Client: The target is the ATP synthase epsilon chain from Mycoplasmatota, with this sequence: MKISVVTPHGELYNEDIDYVVVSSKMNGEFAILKDHIPIISSIDVGYVKMVRDEKELFTVVINGVVEHSNNIVNVIAQEAHVGLSKTSALDHLNTVREERLAENKRRNVDFAKAERELKKNIKDAKAGKM

The starting design is an 81-residue minibinder: DNYYKKYVFVKKEEDEDGEIILKVIIFKFKNGTYLVIFIYKDKDGKVLEIEVFVFTKKNGKIVVKEVDEKDAIKKYKIKLN

This is the structural model for those sequences.
Amino acid sequence: MKISVVTPHGELYNEDIDYVVVSSKMNGEFAILKDHIPIISSIDVGYVKMVRDEKELFTVVINGVVEHSNNIVNVIAQEAHVGLSKTSALDHLNTVREERLAENKRRNVDFAKAERELKKNIKDAKAGKM
Amino acid sequence: DNYYKKYVFVKKEEDEDGEIILKVIIFKFKNGTYLVIFIYKDKDGKVLEIEVFVFTKKNGKIVVKEVDEKDAIKKYKIKLN
């Protein structure tokens, strides 16, 4: 089985694995083994344990999804970090999240303009309500 | 053809300025392309930001790039709601 961990900044991990264990607040904990049925699950804050030859790595995930089909697992996330333990990965992610929040605060460029364009596109897509 | 699997997730995310509602929309296309959309809203439903990313499979590897949401809506003939 193969896993890819990809964020907007690029690919963080791409290796063969035996299985994964997904854990999140929203969905609890579940495993994906070889020949598992197609599944997609969101991760608000959580992790994907990746196991190969009884060795464990962890992908800590913020705002992402895990998908499996045809023995391919894709982790697509806004933020992620691969590490040897949940704790080290979480510490790195907190640092990255704070840097991203600081960057967003520095962005004062045309937020109101982008917001107006977005509202127009959403209204056209909805065709009436909500 | 834009008729594929569509997954929509709505979840709360905390920011230092308060609660933010994140809507995640994933379109899966037959050619192996994923279109992943993050919509950030405040508590009142006001859209604060949209991020759109195209994930494509290229020689067994996933390549990602950010695209403009207007261009993605037009190119992939999708709706964000």

How does it sit on the target?

Consultant: All structures and binding effects here are model predictions, so experiments might show otherwise. The binder lays its strands across the target's strands. Binder Y7, F9 and I26 cover target I40, S42 and V65, while binder V36, F53, F55, I62 and V64 cover a nonpolar patch at target V6, P8 and I76. Binder K28, K46 and E49 form salt bridges with target E67, E115 and R107, respectively.

Client: What does V36→R, in binder strand 3, do?

Consultant: It is predicted to impair binding severely. V36 rests against target I76, and with arginine the binder cannot be placed reliably. A long, charged side chain probably has no room against this nonpolar patch. The starting design remains the incumbent, the best so far.

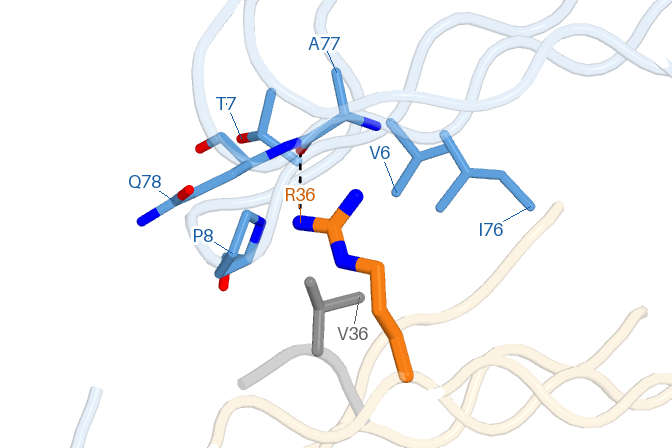
V36→R is shown with the old side chain in gray, the new one in orange, and target residues including V6, P8 and I76 in blue. Here and below, any dashes link polar atoms that lie close in one sampled model; the discussion ignores those that don't recur across predictions.

Client: What about K61→Y, in strand 5?

Consultant: Predicted binding is essentially unchanged. The lysine only grazes target E11 and N14. Tyrosine leans on N14, which also gains a hydrogen bond from the backbone of binder G60, but these additions bring no clear benefit and the mutation is dropped.

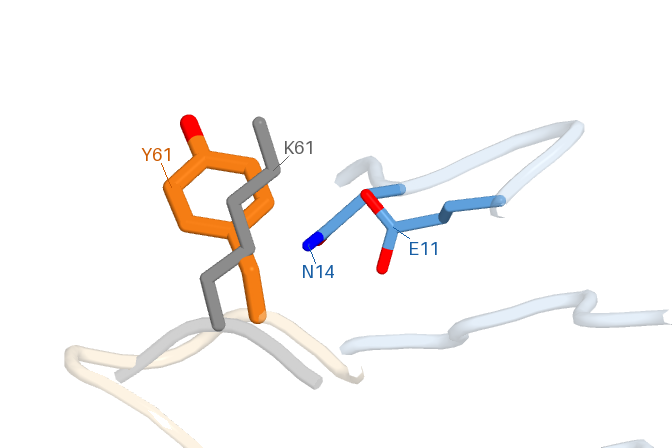
K61→Y is shown beside target E11 and N14.

Client: And I50→G, in strand 4?

Consultant: This makes little difference to modelled binding. Neither residue keeps a lasting contact with the target, which may explain why the side chain can go. The incumbent stays.

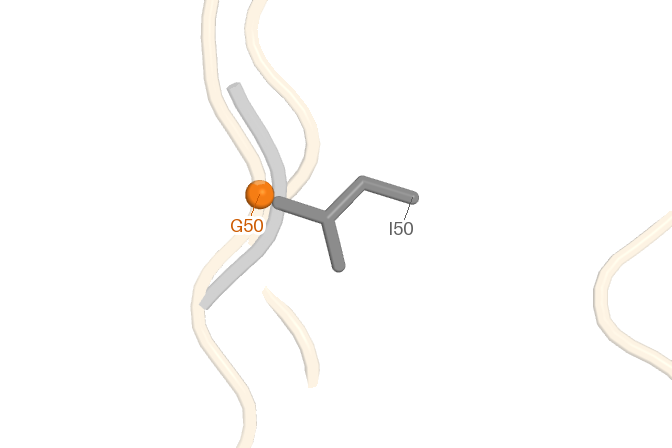
I50→G is shown with the old binder laid onto the new pose and no target residue near enough to draw.

Client: How does a variant with Y7→R, F38→E and V64→I fare?

Consultant: It is predicted to impair binding and is set aside. The original residues, in strands 1, 3 and 5, touch target I40, Q78 and P8, respectively. The variant has no trustworthy pose, so its contacts are unknown. Trading aromatic rings for charges is a plausible cause, though no single mutation can be blamed.

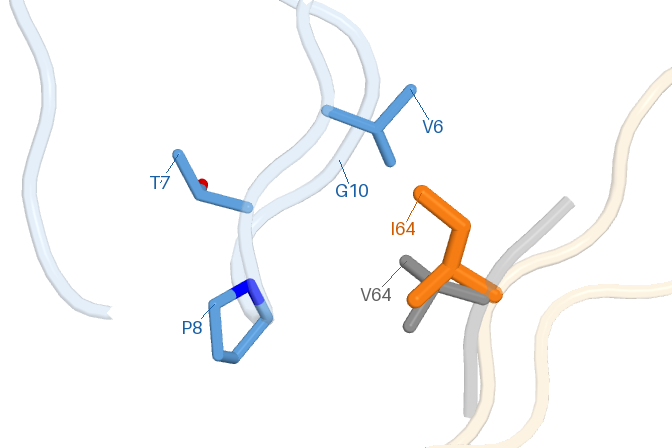
V64→I is shown near target V6, T7, P8 and G10, with the variant laid onto the earlier design's pose.

Client: What happens with F38→W alone?

Consultant: Binding is predicted to improve, and this variant becomes the incumbent. Phenylalanine lies against target Q78, whereas tryptophan also reaches P8 and A77 and hydrogen-bonds to the backbone of N63. Its larger ring and NH donor seem to suit this partly polar site. The binder also shifts, gaining hydrogen bonds from its K11 to target N63 and from its E51 to target Q78.

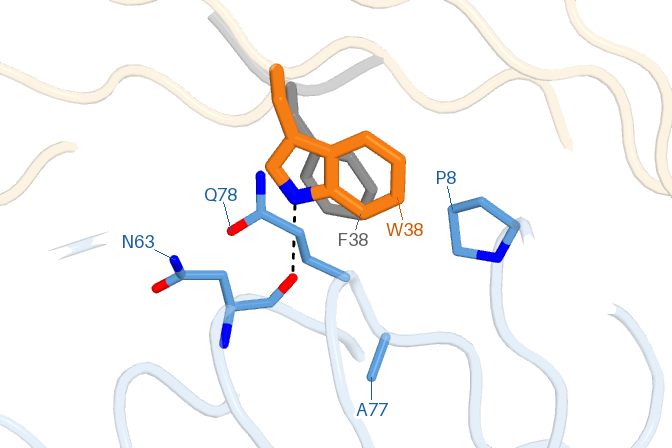
F38→W is shown among target P8, N63, A77 and Q78.

Client: With W38 in place, what does E13→K in strand 1 do?

Consultant: The mutation is predicted to impair binding greatly. In the incumbent, E13 lies against target D110. In the variant's altered pose, lysine sits near target R97, where like charges probably repel, and binder F9 and K11 lose their contact and hydrogen bond, respectively, with target N63. E13 stays.

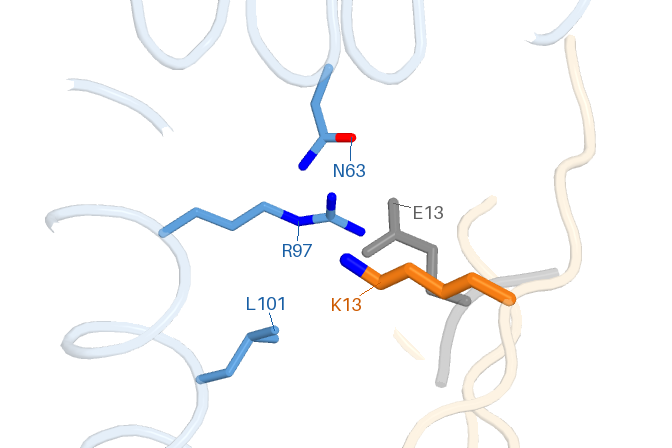
E13→K is shown with target N63, R97 and L101, the old binder laid onto the new pose.

Client: How about F9→Y, D15→N and K28→E together?

Consultant: Together they are expected to impair binding sharply, so none is kept. Y9 adds hydrogen bonds to the target backbone at I43 and G64, but gives up F9's contacts with D44 and N63 as the binder moves. Loop position 15 has no stable partner either way. In strand 2, E28 replaces the salt bridge to target E67 with a like-charge pairing, a likely contributor that this variant doesn't isolate.

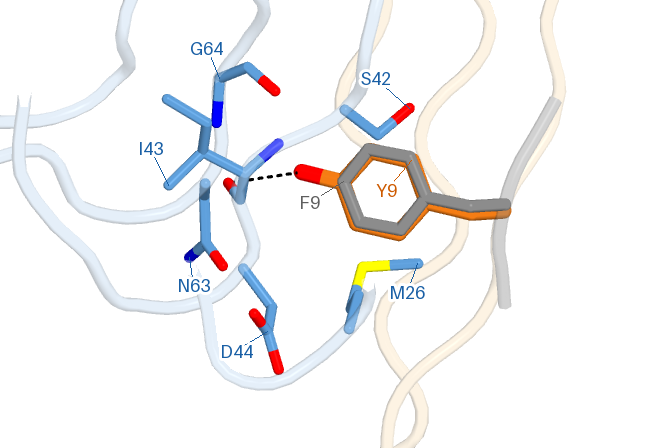
F9→Y is shown with target M26, S42, I43, D44, N63 and G64.

Client: What if the mutation is E13→V?

Consultant: That is predicted to impair binding, though less than lysine does. The binder repositions, and valine meets target L101 where glutamate met D110. A nonpolar contact apparently cannot replace what the acid provides, so the incumbent holds.

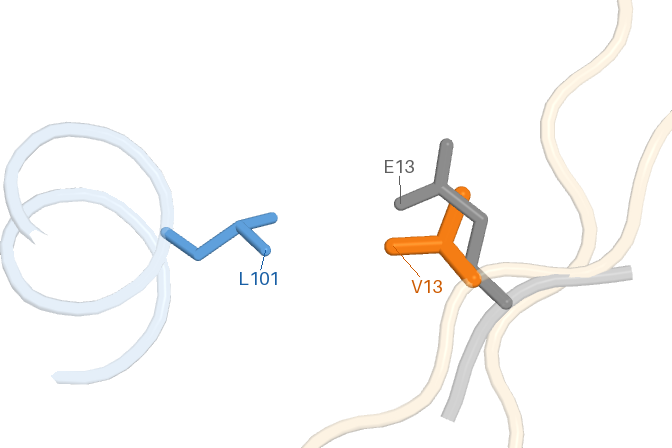
E13→V is shown beside target L101, with the old binder laid onto the new pose.

Client: And F9→N with E14→K and E16→L?

Consultant: This variant is predicted to impair binding heavily and is discarded. F9 nestles against target M26, S42, D44 and N63, while asparagine holds none of them. The backbone hydrogen bond from binder position 14 to target D110 disappears, and loop position 16 stays unengaged. In the changed pose, binder W38 also leaves target P8 and A77. Losing the F9 ring may matter most, but the effects can't be separated.

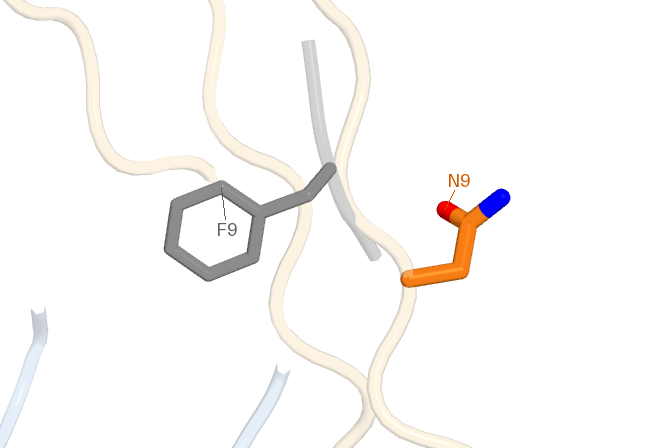
F9→N is shown with the old binder laid onto the new pose and no target residue within drawing range.

Client: What comes of K5→E, Y7→T and K11→Y, all in strand 1?

Consultant: The set is expected to impair binding by a wide margin. Position 5 only brushes target I40 either way, and position 7 moves from target S42 to I40. Y11 trades lysine's hydrogen bond to target N63 for broad contact around S42, D44 and N63, plus a bond to the G64 backbone. As the binder resettles, its D17 pairs with target K105 and its K28 no longer rests on target E67. These contacts don't readily explain so large a loss. The incumbent is retained.

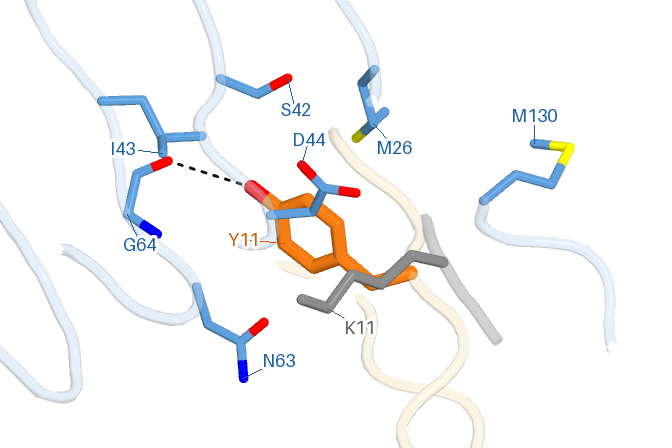
K11→Y is shown with target residues including S42, D44, N63 and G64, the old binder laid onto the new pose.

Client: What about D15→G, in the loop after strand 1?

Consultant: Computed binding stays about level. Neither residue engages the target steadily, and a new contact between binder E16 and target K105 makes no evident difference. D15 remains.

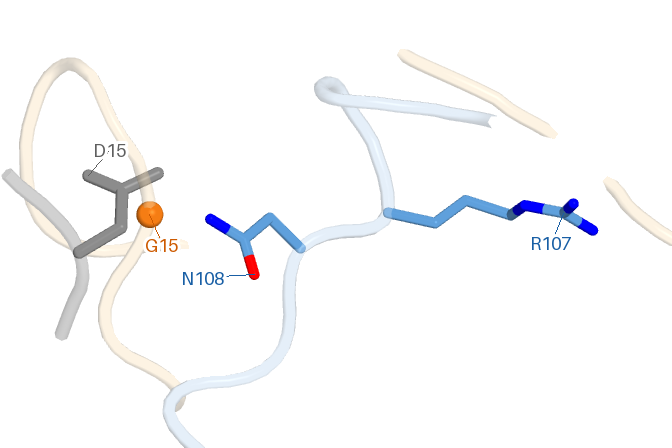
D15→G is shown near target R107 and N108.

Client: What does K28→E do by itself?

Consultant: On its own it is predicted to impair binding. Lysine lies along target E67 and forms a salt bridge with it, whereas glutamate brings negative charges together. The pose changes, and binder K11 and E13 gain contacts with target N63 while binder E51 loses its bond to target Q78. The site appears to want a positive partner, and K28 is kept.

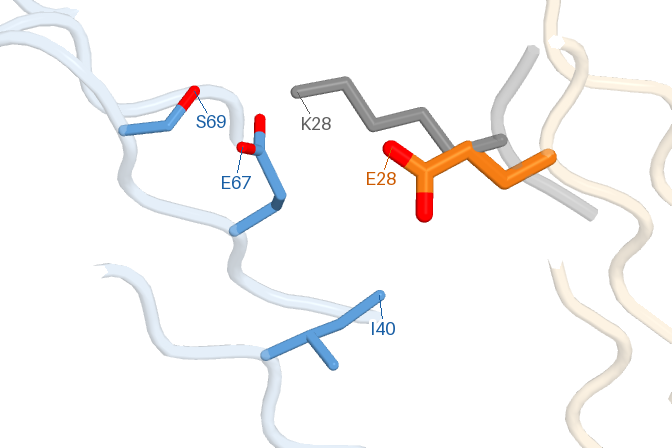
K28→E is shown with target I40, E67 and S69.

Client: How do F53→Y and F55→H in strand 4 fare with I62→W in strand 5?

Consultant: They are predicted to improve binding, and all three join W38 in the new incumbent. Y53 keeps the contact with target P8, and H55 keeps V6 and I76 but loses T7. W62 stays on target V6, leaves N74, hydrogen-bonds to S4, and meets E11 through both packing and a backbone hydrogen bond. Binder V36, G60 and V64 gain contacts with target I76, N14 and G10, although W38 loses target P8 and N63, and binder E51 its bond to Q78. The wider reach of W62 could explain the gain, but the credit belongs to the set.

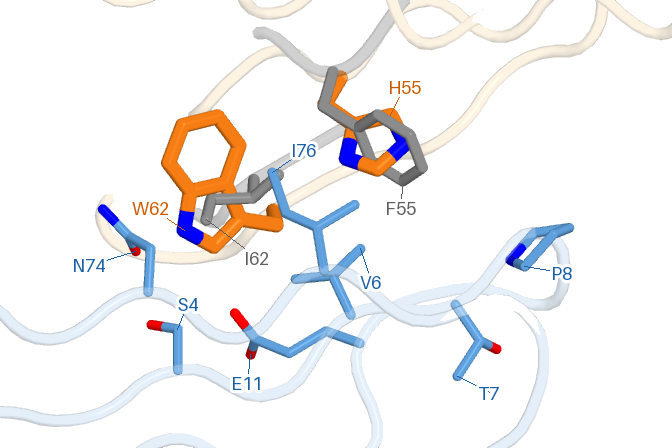
I62→W and F55→H are shown with target residues including S4, V6, E11 and I76.

Client: On that background, what does D15→M do?

Consultant: It leaves predicted binding much as it is. Unlike aspartate, methionine reaches target L101 and K105, and binder E13 gains a salt bridge with target R97. Extra contact from this loop seems to count for little, and the mutation isn't adopted.

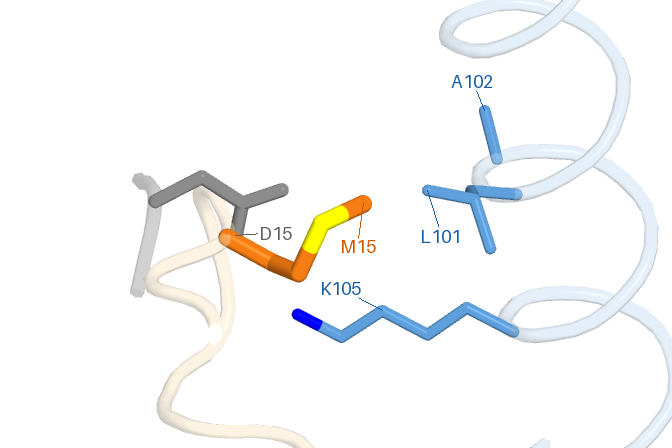
D15→M is shown with target L101, A102 and K105, the old binder laid onto the new pose.

Client: And a variant carrying E13→K, L22→I and W38→D?

Consultant: The prediction is that it impairs binding drastically. Position 13 loses its faint touch on target N63 and K113, and position 22, in strand 2, leaves N63 and merely skims Q78. D38 retains target Q78 but not A77. The binder slides into some new contacts, while its K11 and Y34 lose hydrogen bonds to target N63 and N74. Both the charge reversal, costly alone, and the loss of the large ring probably contribute. The incumbent stands.

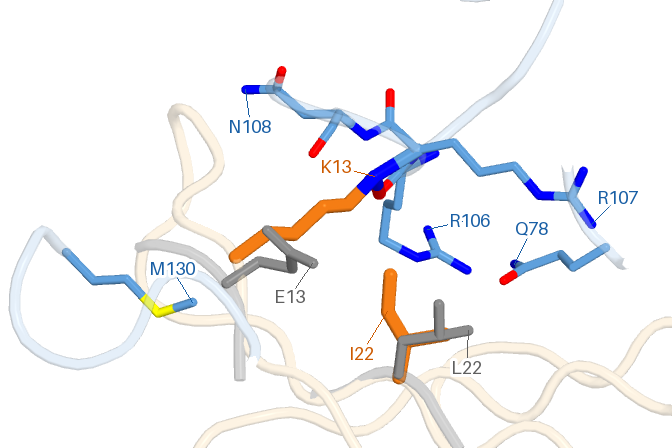
E13→K and L22→I are shown with target residues including Q78, R107 and N108, the old binder laid onto the new pose.

Client: What about V8→T, E13→I and Y53→F?

Consultant: This combination is predicted to impair binding and isn't carried forward. The pose moves, but position 8 stays off the target, position 53 stays on target P8, and I13 loses only glancing contacts. That explains little, although the result agrees with the other variants that replace E13.

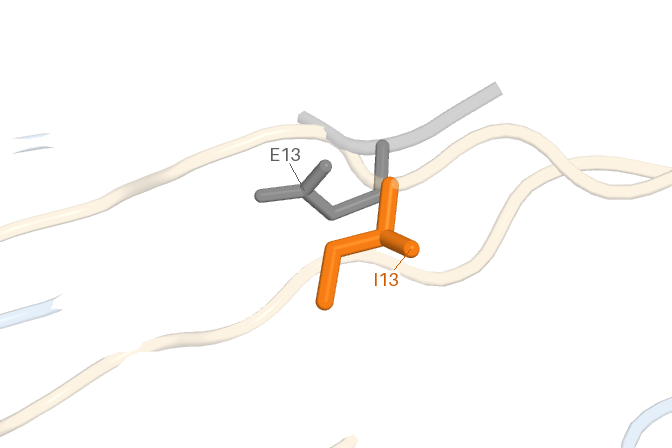
E13→I is shown with the old binder laid onto the new pose and no target residue close enough to include.

Client: What does K11→F do?

Consultant: Phenylalanine there is predicted to improve binding, and it is kept. Lysine touches target D44 and hydrogen-bonds to its backbone and to N63. F11 gives up those bonds and spreads over target S42, D44, N63 and G64. Binder F9 exchanges target N63 for I40, and binder E13 gains a salt bridge with target R100. A flat ring may fit well where glycine leaves the target backbone accessible. Tyrosine reaches the same area in a variant that fares badly, but its hydroxyl or the accompanying mutations could be responsible.

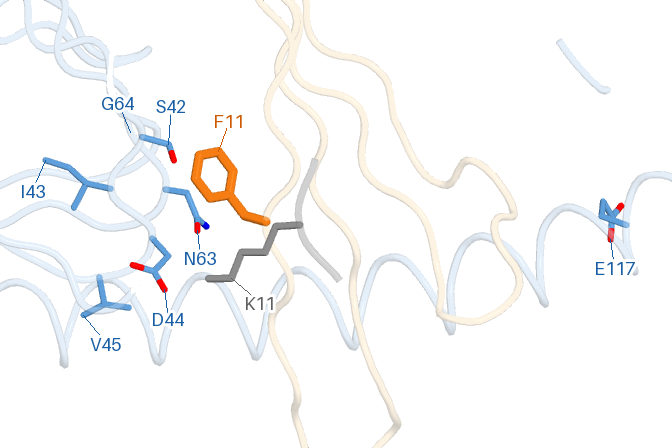
K11→F is shown with target residues including S42, D44, N63 and G64.

Client: Which design is best overall?

Consultant: The one carrying K11→F, F38→W, F53→Y, F55→H and I62→W. These mutations are predicted to improve binding greatly over the start, and the interface is modelled with confidence. Its sequence is: DNYYKKYVFVFKEEDEDGEIILKVIIFKFKNGTYLVIWIYKDKDGKVLEIEVYVHTKKNGKWVVKEVDEKDAIKKYKIKLN

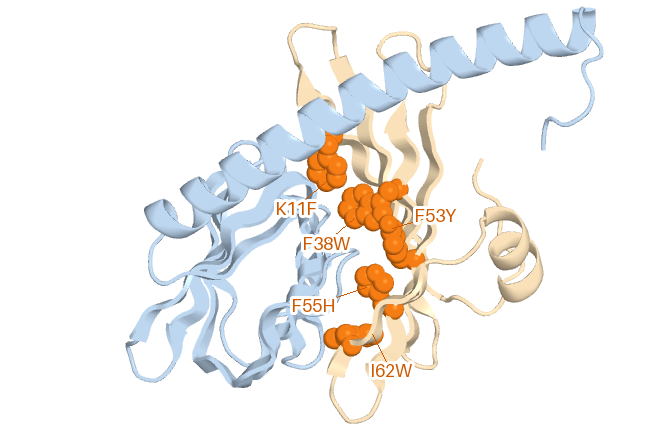
The whole final complex is shown with the target in pale blue, the binder in pale orange, and side chains that differ from the start as orange spheres.

Client: So what does this target want from a binder?

Consultant: The predictions favor a sheet rich in aromatic side chains. Single mutations support phenylalanine at binder position 11, over target S42 and G64, and tryptophan at 38, against target A77 and Q78. Binder F9 covers target I40 and V65, while Y53, H55 and W62 are favored as a group around target V6 and P8. Position 36 appears to need a small nonpolar residue against target I76.

Around that core, the predictions favor complementary charges: binder K28 opposite target E67, and binder E13 near the target's basic helix at R100. They disfavor reversing either charge, making position 13 nonpolar or putting arginine at 36, and variants that strip the ring from 9 or 38 also lose. The changes tried at binder positions 15, 50 and 61 are neutral, so added contact at the edges is not enough to improve predicted binding.